# Substitutions in a minibinder against ATG12

The target is the ubiquitin-like protein ATG12 from Gamasina.

Target sequence: MEGVPEKIDVLLKPTGDAPILKIQKFSVRSELPVSDLVLNIKKLAKLQPSESVFLYVNQAFAPALDEKLATLFEVYATNGKLVLHYATTEAWG

Starting binder sequence: SPAAAFRLLAENLYAVGWEIFKKYGGTKEVHDEIMAKLVKRAKNPRELQRFHIEFILLLKRTGDPEKVLKMI

The two are predicted to dock like this:
Amino acid sequence: MEGVPEKIDVLLKPTGDAPILKIQKFSVRSELPVSDLVLNIKKLAKLQPSESVFLYVNQAFAPALDEKLATLFEVYATNGKLVLHYATTEAWG
Amino acid sequence: SPAAAFRLLAENLYAVGWEIFKKYGGTKEVHDEIMAKLVKRAKNPRELQRFHIEFILLLKRTGDPEKVLKMI
Repeated sequence: MEGVPEKIDVLLKPTGDAPILKIQKFSVRSELPVSDLVLNIKKLAKLQPSESVFLYVNQAFAPALDEKLATLFEVYATNGKLVLHYATTEAWG
Repeated sequence: SPAAAFRLLAENLYAVGWEIFKKYGGTKEVHDEIMAKLVKRAKNPRELQRFHIEFILLLKRTGDPEKVLKMI
């Protein structure tokens, strides 16, 4: 149905004061929404429940939380990976 | 302000889209026309993001920047 593989490579880069993850490249299920990745990043970074994580495509824009990673990968991936930046404070616009 | 936020989104999408567009042999002039159409058509940031996704998907399906301009 879709030409995007079941698993895609995501490269997570910290911005601002966000914690640096020990592993930055992940193979993730492409059908997951952005919101699921946000929750996983909070767990990996050992953030408190009151803390928020914000994701950005290439430090450029925040994708909708219900957007599928498959769509973002198909549209914005480069060199076989989707580069996302994460922050603990919302970038203003 | 909501207008400033929309403008910033458009500028950021322009930058991301340009890097992709030129890999398909597209010119800045054609890219500018496409982006202007998307910005004019979109009523809010969610629509602009959706239109940009559709634009890039169309570019990848056709492989032809000039054709994309005609189809949008």

All structures and effects on binding described here are computed predictions, not measurements.

## Variant 1: N12A

N12, in the binder's first helix, rests against target A60 and forms a hydrogen bond to its backbone. The complex bearing N12A is predicted to be tighter than that of the starting design. Alanine keeps the contact with A60 but cannot make the hydrogen bond. That bond may not have repaid the cost of stripping water from an amide, whereas alanine buries easily and favors a helix. This variant becomes the reference, the best design so far, on which subsequent variants are built and against which they are judged.

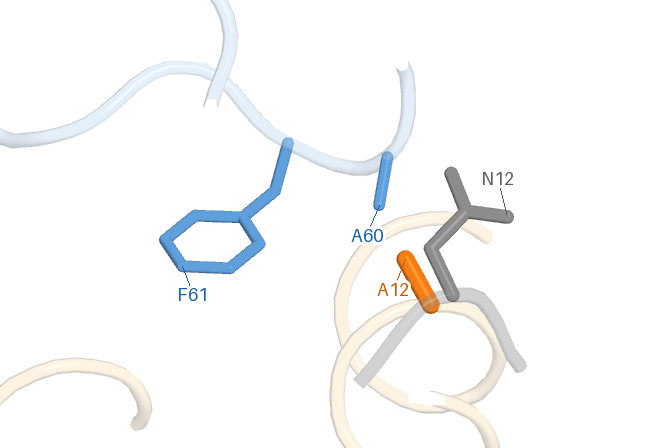
N12A beside target A60 and F61, with the old side chain in gray, the new one in orange and target residues in blue. The close-ups each come from a single predicted structure, whose polar contacts are dashed; the text goes by what most predictions agree on, which may be fewer bonds.

## Variant 2: L9M

Binder L9, a turn earlier in helix 1, lies against the ring of target F61. With L9M, predicted engagement of the target is reduced. Methionine still reaches F61, but binder I53 loses contact with target V75. A flexible, unbranched chain probably fills this space less well than leucine does. L9 is retained.

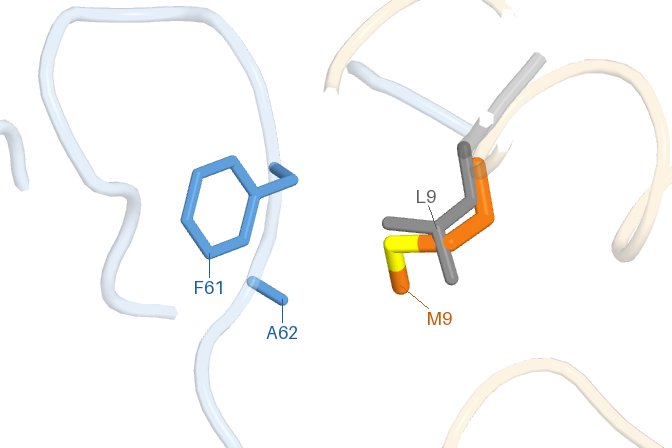
L9M with target F61 and A62.

## Variant 3: V16M

Binder V16, in helix 1, contacts target Y76. The model estimates that V16M diminishes binding. Methionine touches target V57, N58 and F61 as well as Y76, but binder K60 loses its hydrogen bond to the backbone of target V75. The longer chain may nudge the binder out of register, so that extra contacts bring no better fit. V16 stays.

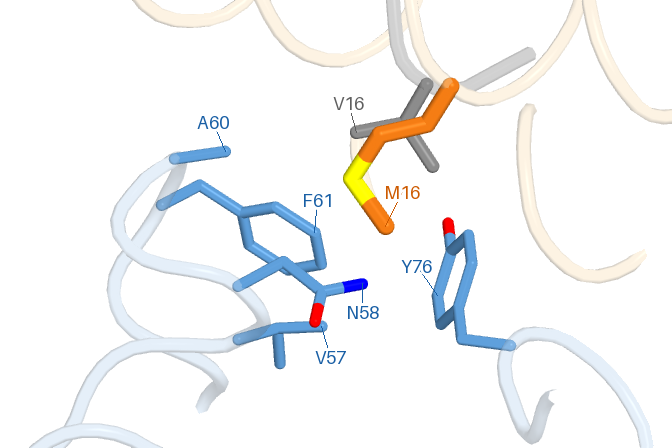
V16M among target V57, N58, A60, F61 and Y76.

## Variant 4: R61Y

Binder R61, in helix 3, has no persistent contact with the target. The complex bearing R61Y is predicted to be about as tight as the reference complex. Tyrosine also stays clear of the target, which probably explains why exchanging a charge for a ring matters so little. The substitution is not kept.

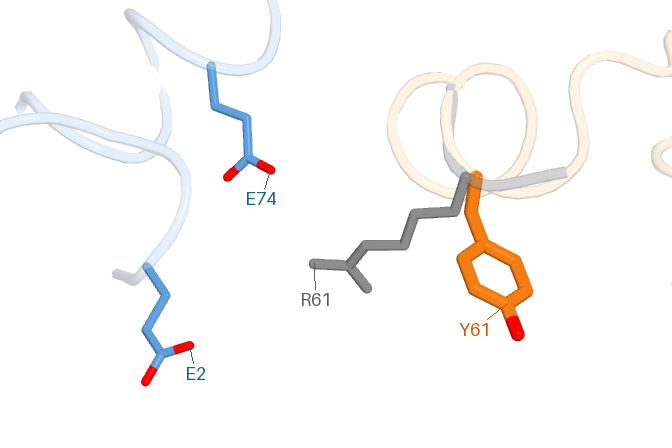
R61Y with target E2 and E74.

## Variant 5: L9Q

L9Q places an amide where binder L9 meets target F61. Predicted engagement falls sharply. Glutamine only grazes target F61 and A62. Binder Q49 loses its hydrogen bond to the A62 backbone, although binder I53 gains contact with target Y76. Since polar glutamine fares worse than methionine, position 9 appears to need hydrophobicity as well as a suitable shape. The reference is unchanged.

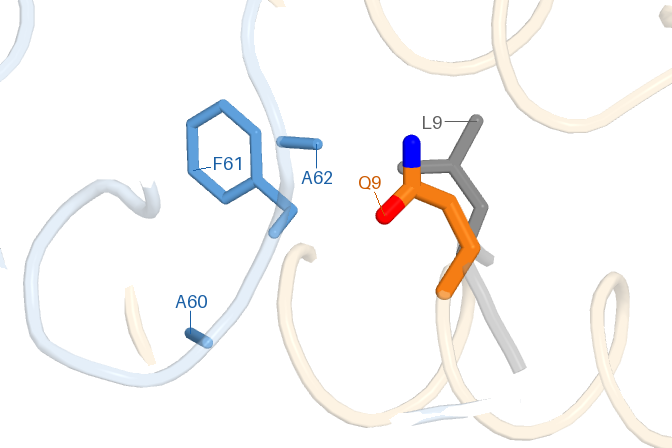
L9Q near target A60, F61 and A62.

## Variant 6: L13F

Binder L13, in helix 1, also lies against target F61. L13F is estimated to weaken binding greatly. Phenylalanine keeps that contact, and binder I53 picks up target Y76, so the contacts alone do not explain the loss. The rigid ring may be too bulky for a space that suits leucine. L13 is retained.

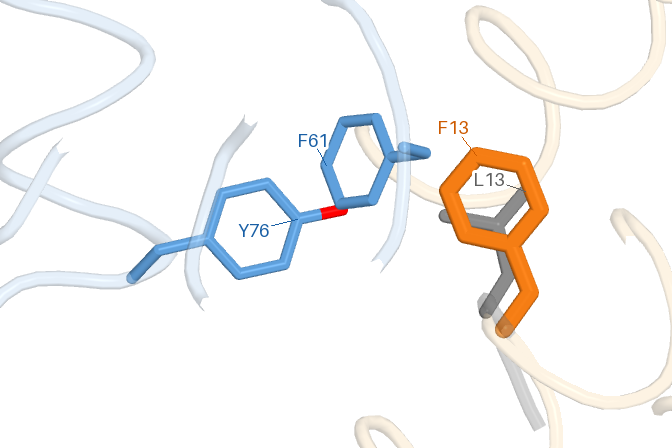
L13F with target F61 and Y76.

## Variant 7: L9I + Q49I + I53W + R61L

Binder L9 contacts target F61. In helix 3, binder Q49 touches target F61 and P63 and hydrogen-bonds to the backbone of A62 and A64. Binder I53 meets target E67, T71 and V75, while R61 makes no lasting contact.

The complex is predicted to be far looser than with the reference, and the binder cannot be placed reliably. Isoleucine cannot supply the side-chain hydrogen bonds of Q49, and tryptophan may crowd position 53, but their effects cannot be separated. The set is discarded.

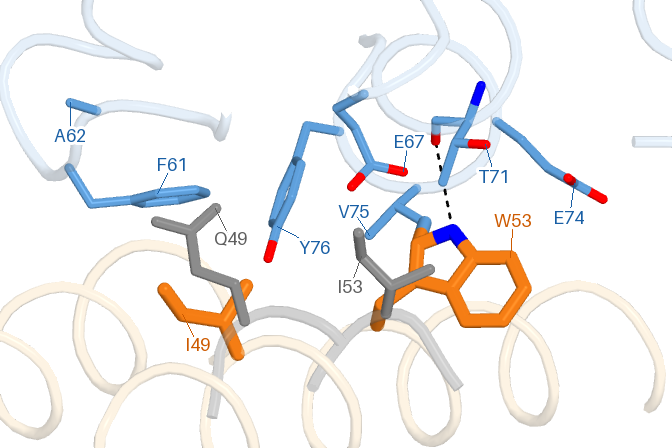
I53W and Q49I with target F61, A62, E67, T71, E74, V75 and Y76.

## Variant 8: I20M + I53F + K60F

Binder I20, in helix 1, brushes target V75 and Y76, and I53 sits against target E67, T71 and V75. Binder K60, in helix 3, hydrogen-bonds to the backbone of target E74 and V75. Predicted engagement is greatly reduced, with no dependable binding arrangement. Phenylalanine removes the lysine's hydrogen-bond donor and adds bulk at position 53, either of which could contribute. None of these substitutions is kept.

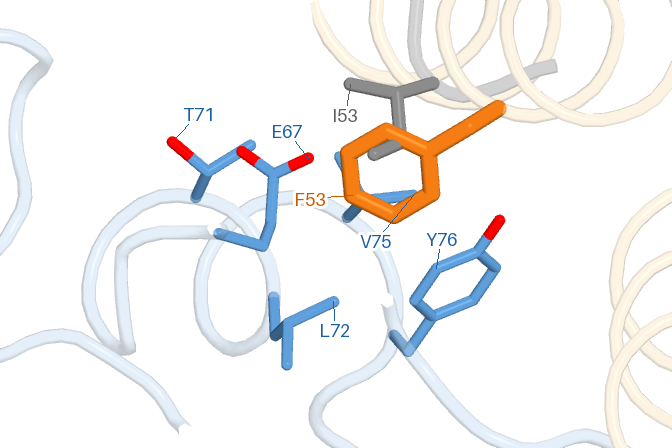
I53F, with the variant superimposed on the reference pose, beside target E67, T71, L72, V75 and Y76.

## Variant 9: V16A + I56L + L57T

Binder V16 contacts target Y76. In helix 3, binder I56 meets target V75, and L57 meets both E74 and V75. The model estimates a large loss of binding. L56 reaches V75 and Y76, but A16 only skims Y76 and T57 only skims V75. Binder I53 also loses target E67. The smaller side chains plausibly leave the end of this target helix poorly covered. The reference stands.

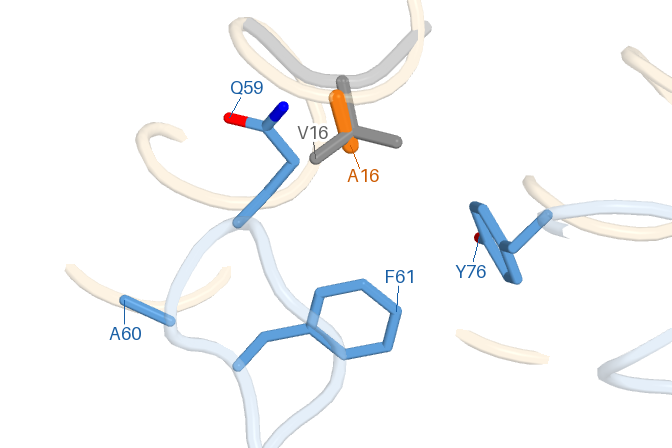
V16A with target Q59, A60, F61 and Y76.

## Variant 10: L13I + R46N + Q49G

Binder L13 touches target F61, R46 in helix 3 forms a salt bridge with target D66, and Q49 hydrogen-bonds to the target loop at A62 and A64. The predicted complex is much looser, and the binder shifts.

I13 has no lasting contact, N46 merely grazes target A62, and G49 grazes F61 and Y76. Binder A5 and P45 now meet target W92, and L9 meets A60, but binder A12 leaves A60 and I53 leaves T71 and V75. Losing the salt bridge and hydrogen bonds together probably helps unseat the binder. The variant is set aside.

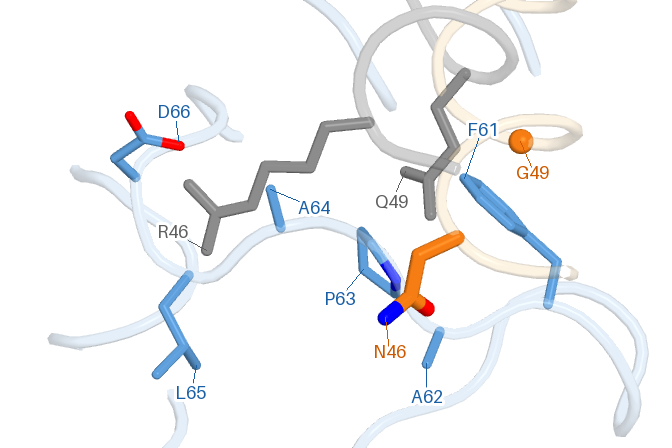
Q49G and R46N along the target stretch from F61 to D66.

## Variant 11: L9A + I20R + R46N + I53M

Binder L9 contacts target F61, I20 lightly touches V75 and Y76, R46 pairs with D66, and I53 meets E67, T71 and V75. Predicted engagement drops steeply, and no reliable placement emerges. The set shrinks a hydrophobic contact, removes a salt bridge and puts a charge near nonpolar surface, so several causes are plausible. It is not carried forward.

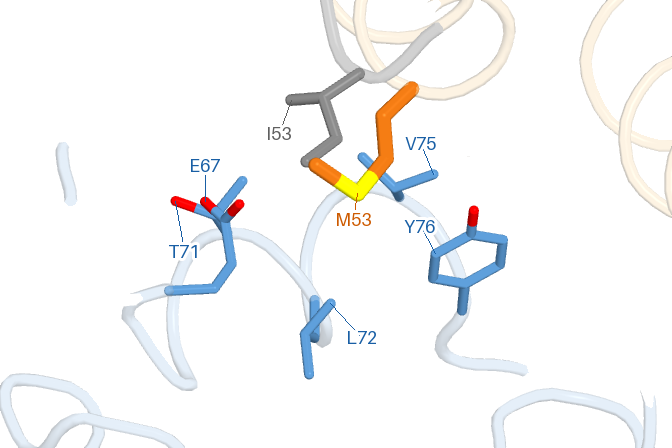
I53M with target E67, T71, L72, V75 and Y76.

## Variant 12: L57F

Binder L57 lies across target E74 and V75. L57F is estimated to diminish binding severely. Phenylalanine keeps E74 but loses V75, suggesting that a flat ring cannot fit against the valine as leucine does. The smaller threonine of variant 9 also gave up most of that contact. L57 stays.

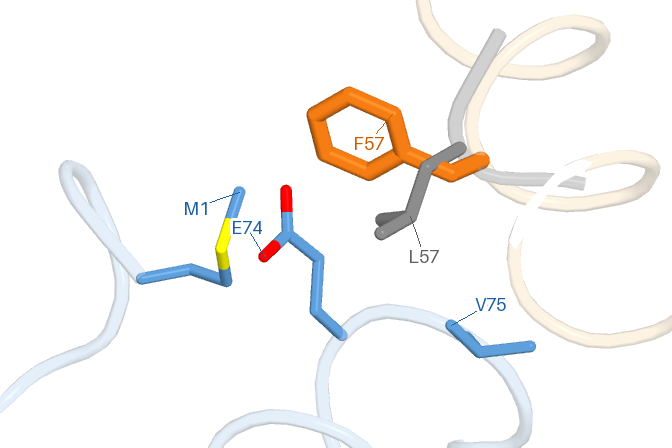
L57F with target M1, E74 and V75.

## Variant 13: A12L + L13I + L57W

Binder A12 contacts target A60, L13 contacts F61, and L57 contacts E74 and V75. The complex is predicted to be far looser, and its geometry is uncertain. Tryptophan may repeat the difficulty of phenylalanine at position 57, although the helix 1 substitutions could also be responsible. The reference is retained.

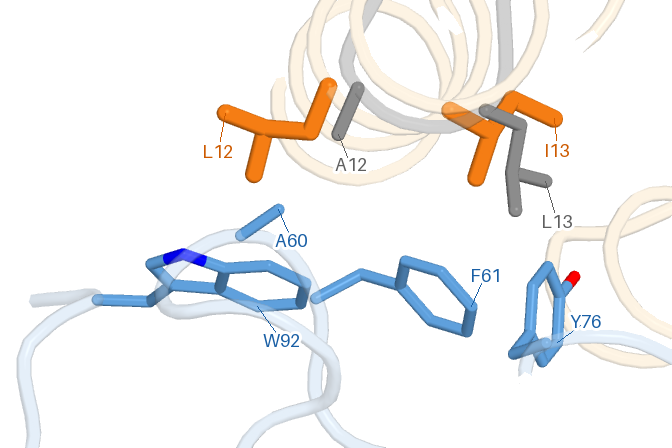
A12L and L13I with target A60, F61, Y76 and W92.

## Variant 14: R7A + L8R + F51L + K70R

Binder R7 and L8 lie in helix 1, F51 in helix 3 and K70 in helix 4, and none has a persistent target contact. Predicted engagement improves over the reference. R8 brushes the target's terminal G93, while the others remain out of contact. The contacts do not explain the gain, which might arise within the binder's own fold, and no single substitution can be credited. This variant becomes the reference.

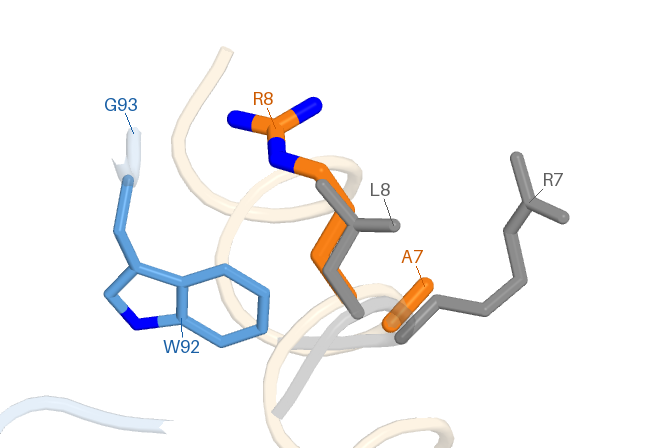
L8R and R7A with target W92 and G93.

## Variant 15: A12I + L13I + L57V

Binder A12, L13 and L57 contact target A60, F61 and the E74–V75 pair, respectively. The model estimates a large fall in binding and gives no trustworthy placement. Each new side chain branches at the β-carbon, crowding the helical backbone, and valine also shortens the reach of position 57. These effects may combine, though none is isolated here. The set is dropped.

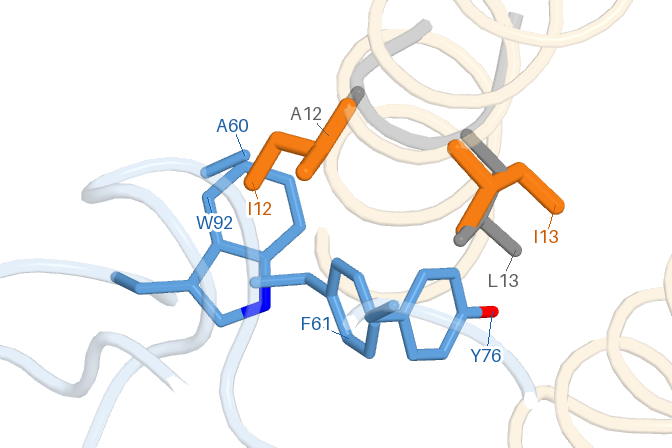
A12I and L13I, with the variant superimposed on the reference pose, near target A60, F61, Y76 and W92.

## Variant 16: L13W + Q49V + K60V

Binder L13 meets target F61, while Q49 and K60 hydrogen-bond to the target backbone at A62 and A64 and at E74 and V75, respectively. The predicted complex is much looser and has no well-defined arrangement. Valine can replace neither side chain's hydrogen bonds, and tryptophan is larger than the phenylalanine already disfavored at position 13. Any of these could account for the loss. The reference is unchanged.

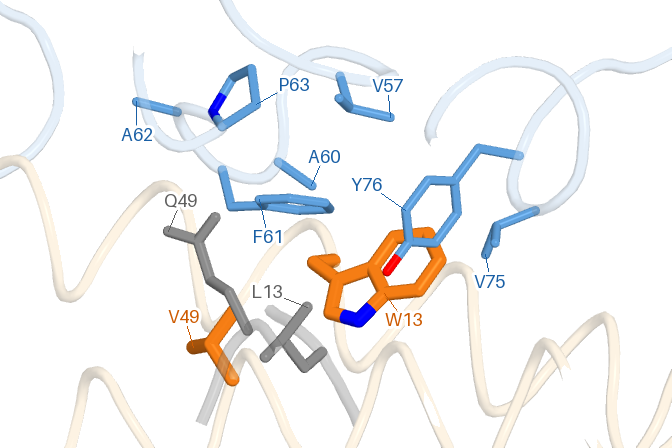
Q49V and L13W, with the variant superimposed on the reference pose, among target V57, A60, F61, A62, P63, V75 and Y76.

## Variant 17: A5E + P45E + R50Q

Binder A5 in helix 1 and P45 in helix 3 make no lasting target contact, and R50 only brushes target E67. Predicted engagement is improved. Both glutamates stay clear of the target and Q50 still brushes E67, so the contacts offer no explanation. Glutamate near the start of a helix can interact favorably with the helix dipole, which might steady the binder. The whole set enters the reference.

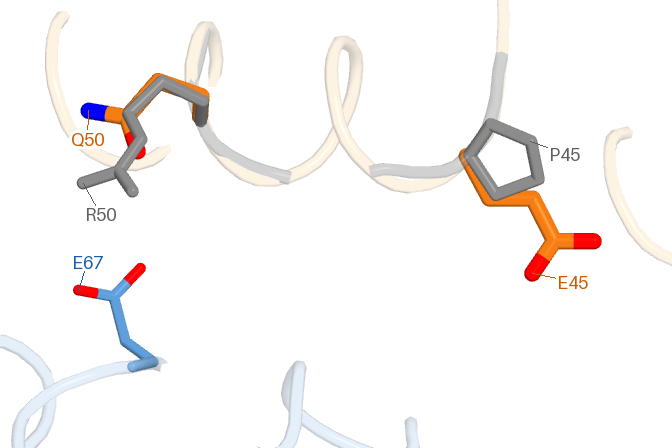
R50Q and P45E with target E67.

## Variant 18: P2S + Q49I + Q50K

Binder P2, in helix 1, has no lasting target contact, and Q50 grazes target E67. Binder Q49 touches target F61 and P63 and hydrogen-bonds to the backbone of A62 and A64. The model estimates that this set greatly diminishes binding.

I49 keeps only F61, and neither S2 nor K50 holds a contact. Binder I53 gains target Y76, but V16 loses F61, and R46 loses both A64 and its salt bridge with E67. The missing Q49 hydrogen bonds are the likeliest cause, although that substitution is not tested alone. The set is not kept.

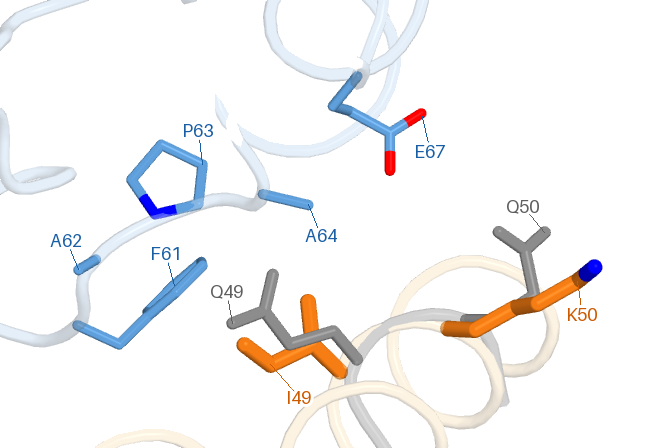
Q49I and Q50K with target F61, A62, P63, A64 and E67.

## The final design

The best design overall is variant 17, which carries A5E + R7A + L8R + N12A + P45E + R50Q + F51L + K70R. It is predicted to bind far better than the starting design, through a confidently modelled interface.

Final binder sequence: SPAAEFARLAEALYAVGWEIFKKYGGTKEVHDEIMAKLVKRAKNERELQQLHIEFILLLKRTGDPEKVLRMI

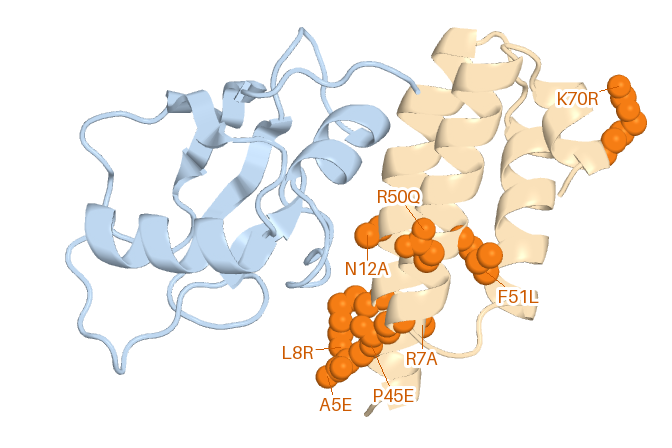
The final complex, with the target in pale blue, the binder in pale orange and the side chains that differ from the start as orange spheres.

## What the target wants from a binder

The predictions favor aliphatic side chains of closely matched size against two neighboring target surfaces. Around target A60 and F61, they favor leucine at binder positions 9 and 13, a small alanine at 12, and valine at 16, which spans F61 and Y76. On the target helix, binder I53, I56 and L57 converge on V75. Binder H52, which was never varied, touches and hydrogen-bonds to target Y76.

Polar side chains complete the modelled interface. Binder Q49 hydrogen-bonds to the backbone of target A62 and A64, R46 forms salt bridges with D66 and E67, and K60 hydrogen-bonds to the backbone of E74. The predictions favor keeping these three, though each was replaced only in combination with other substitutions.

They disfavor glutamine or methionine at binder position 9, methionine at 16, and phenylalanine at 13 or 57. Every variant that changed several contacting residues at once also lost predicted binding. Apart from N12A, the predicted gains come from groups of substitutions at or beyond the rim of the interface, which leave its central side chains intact.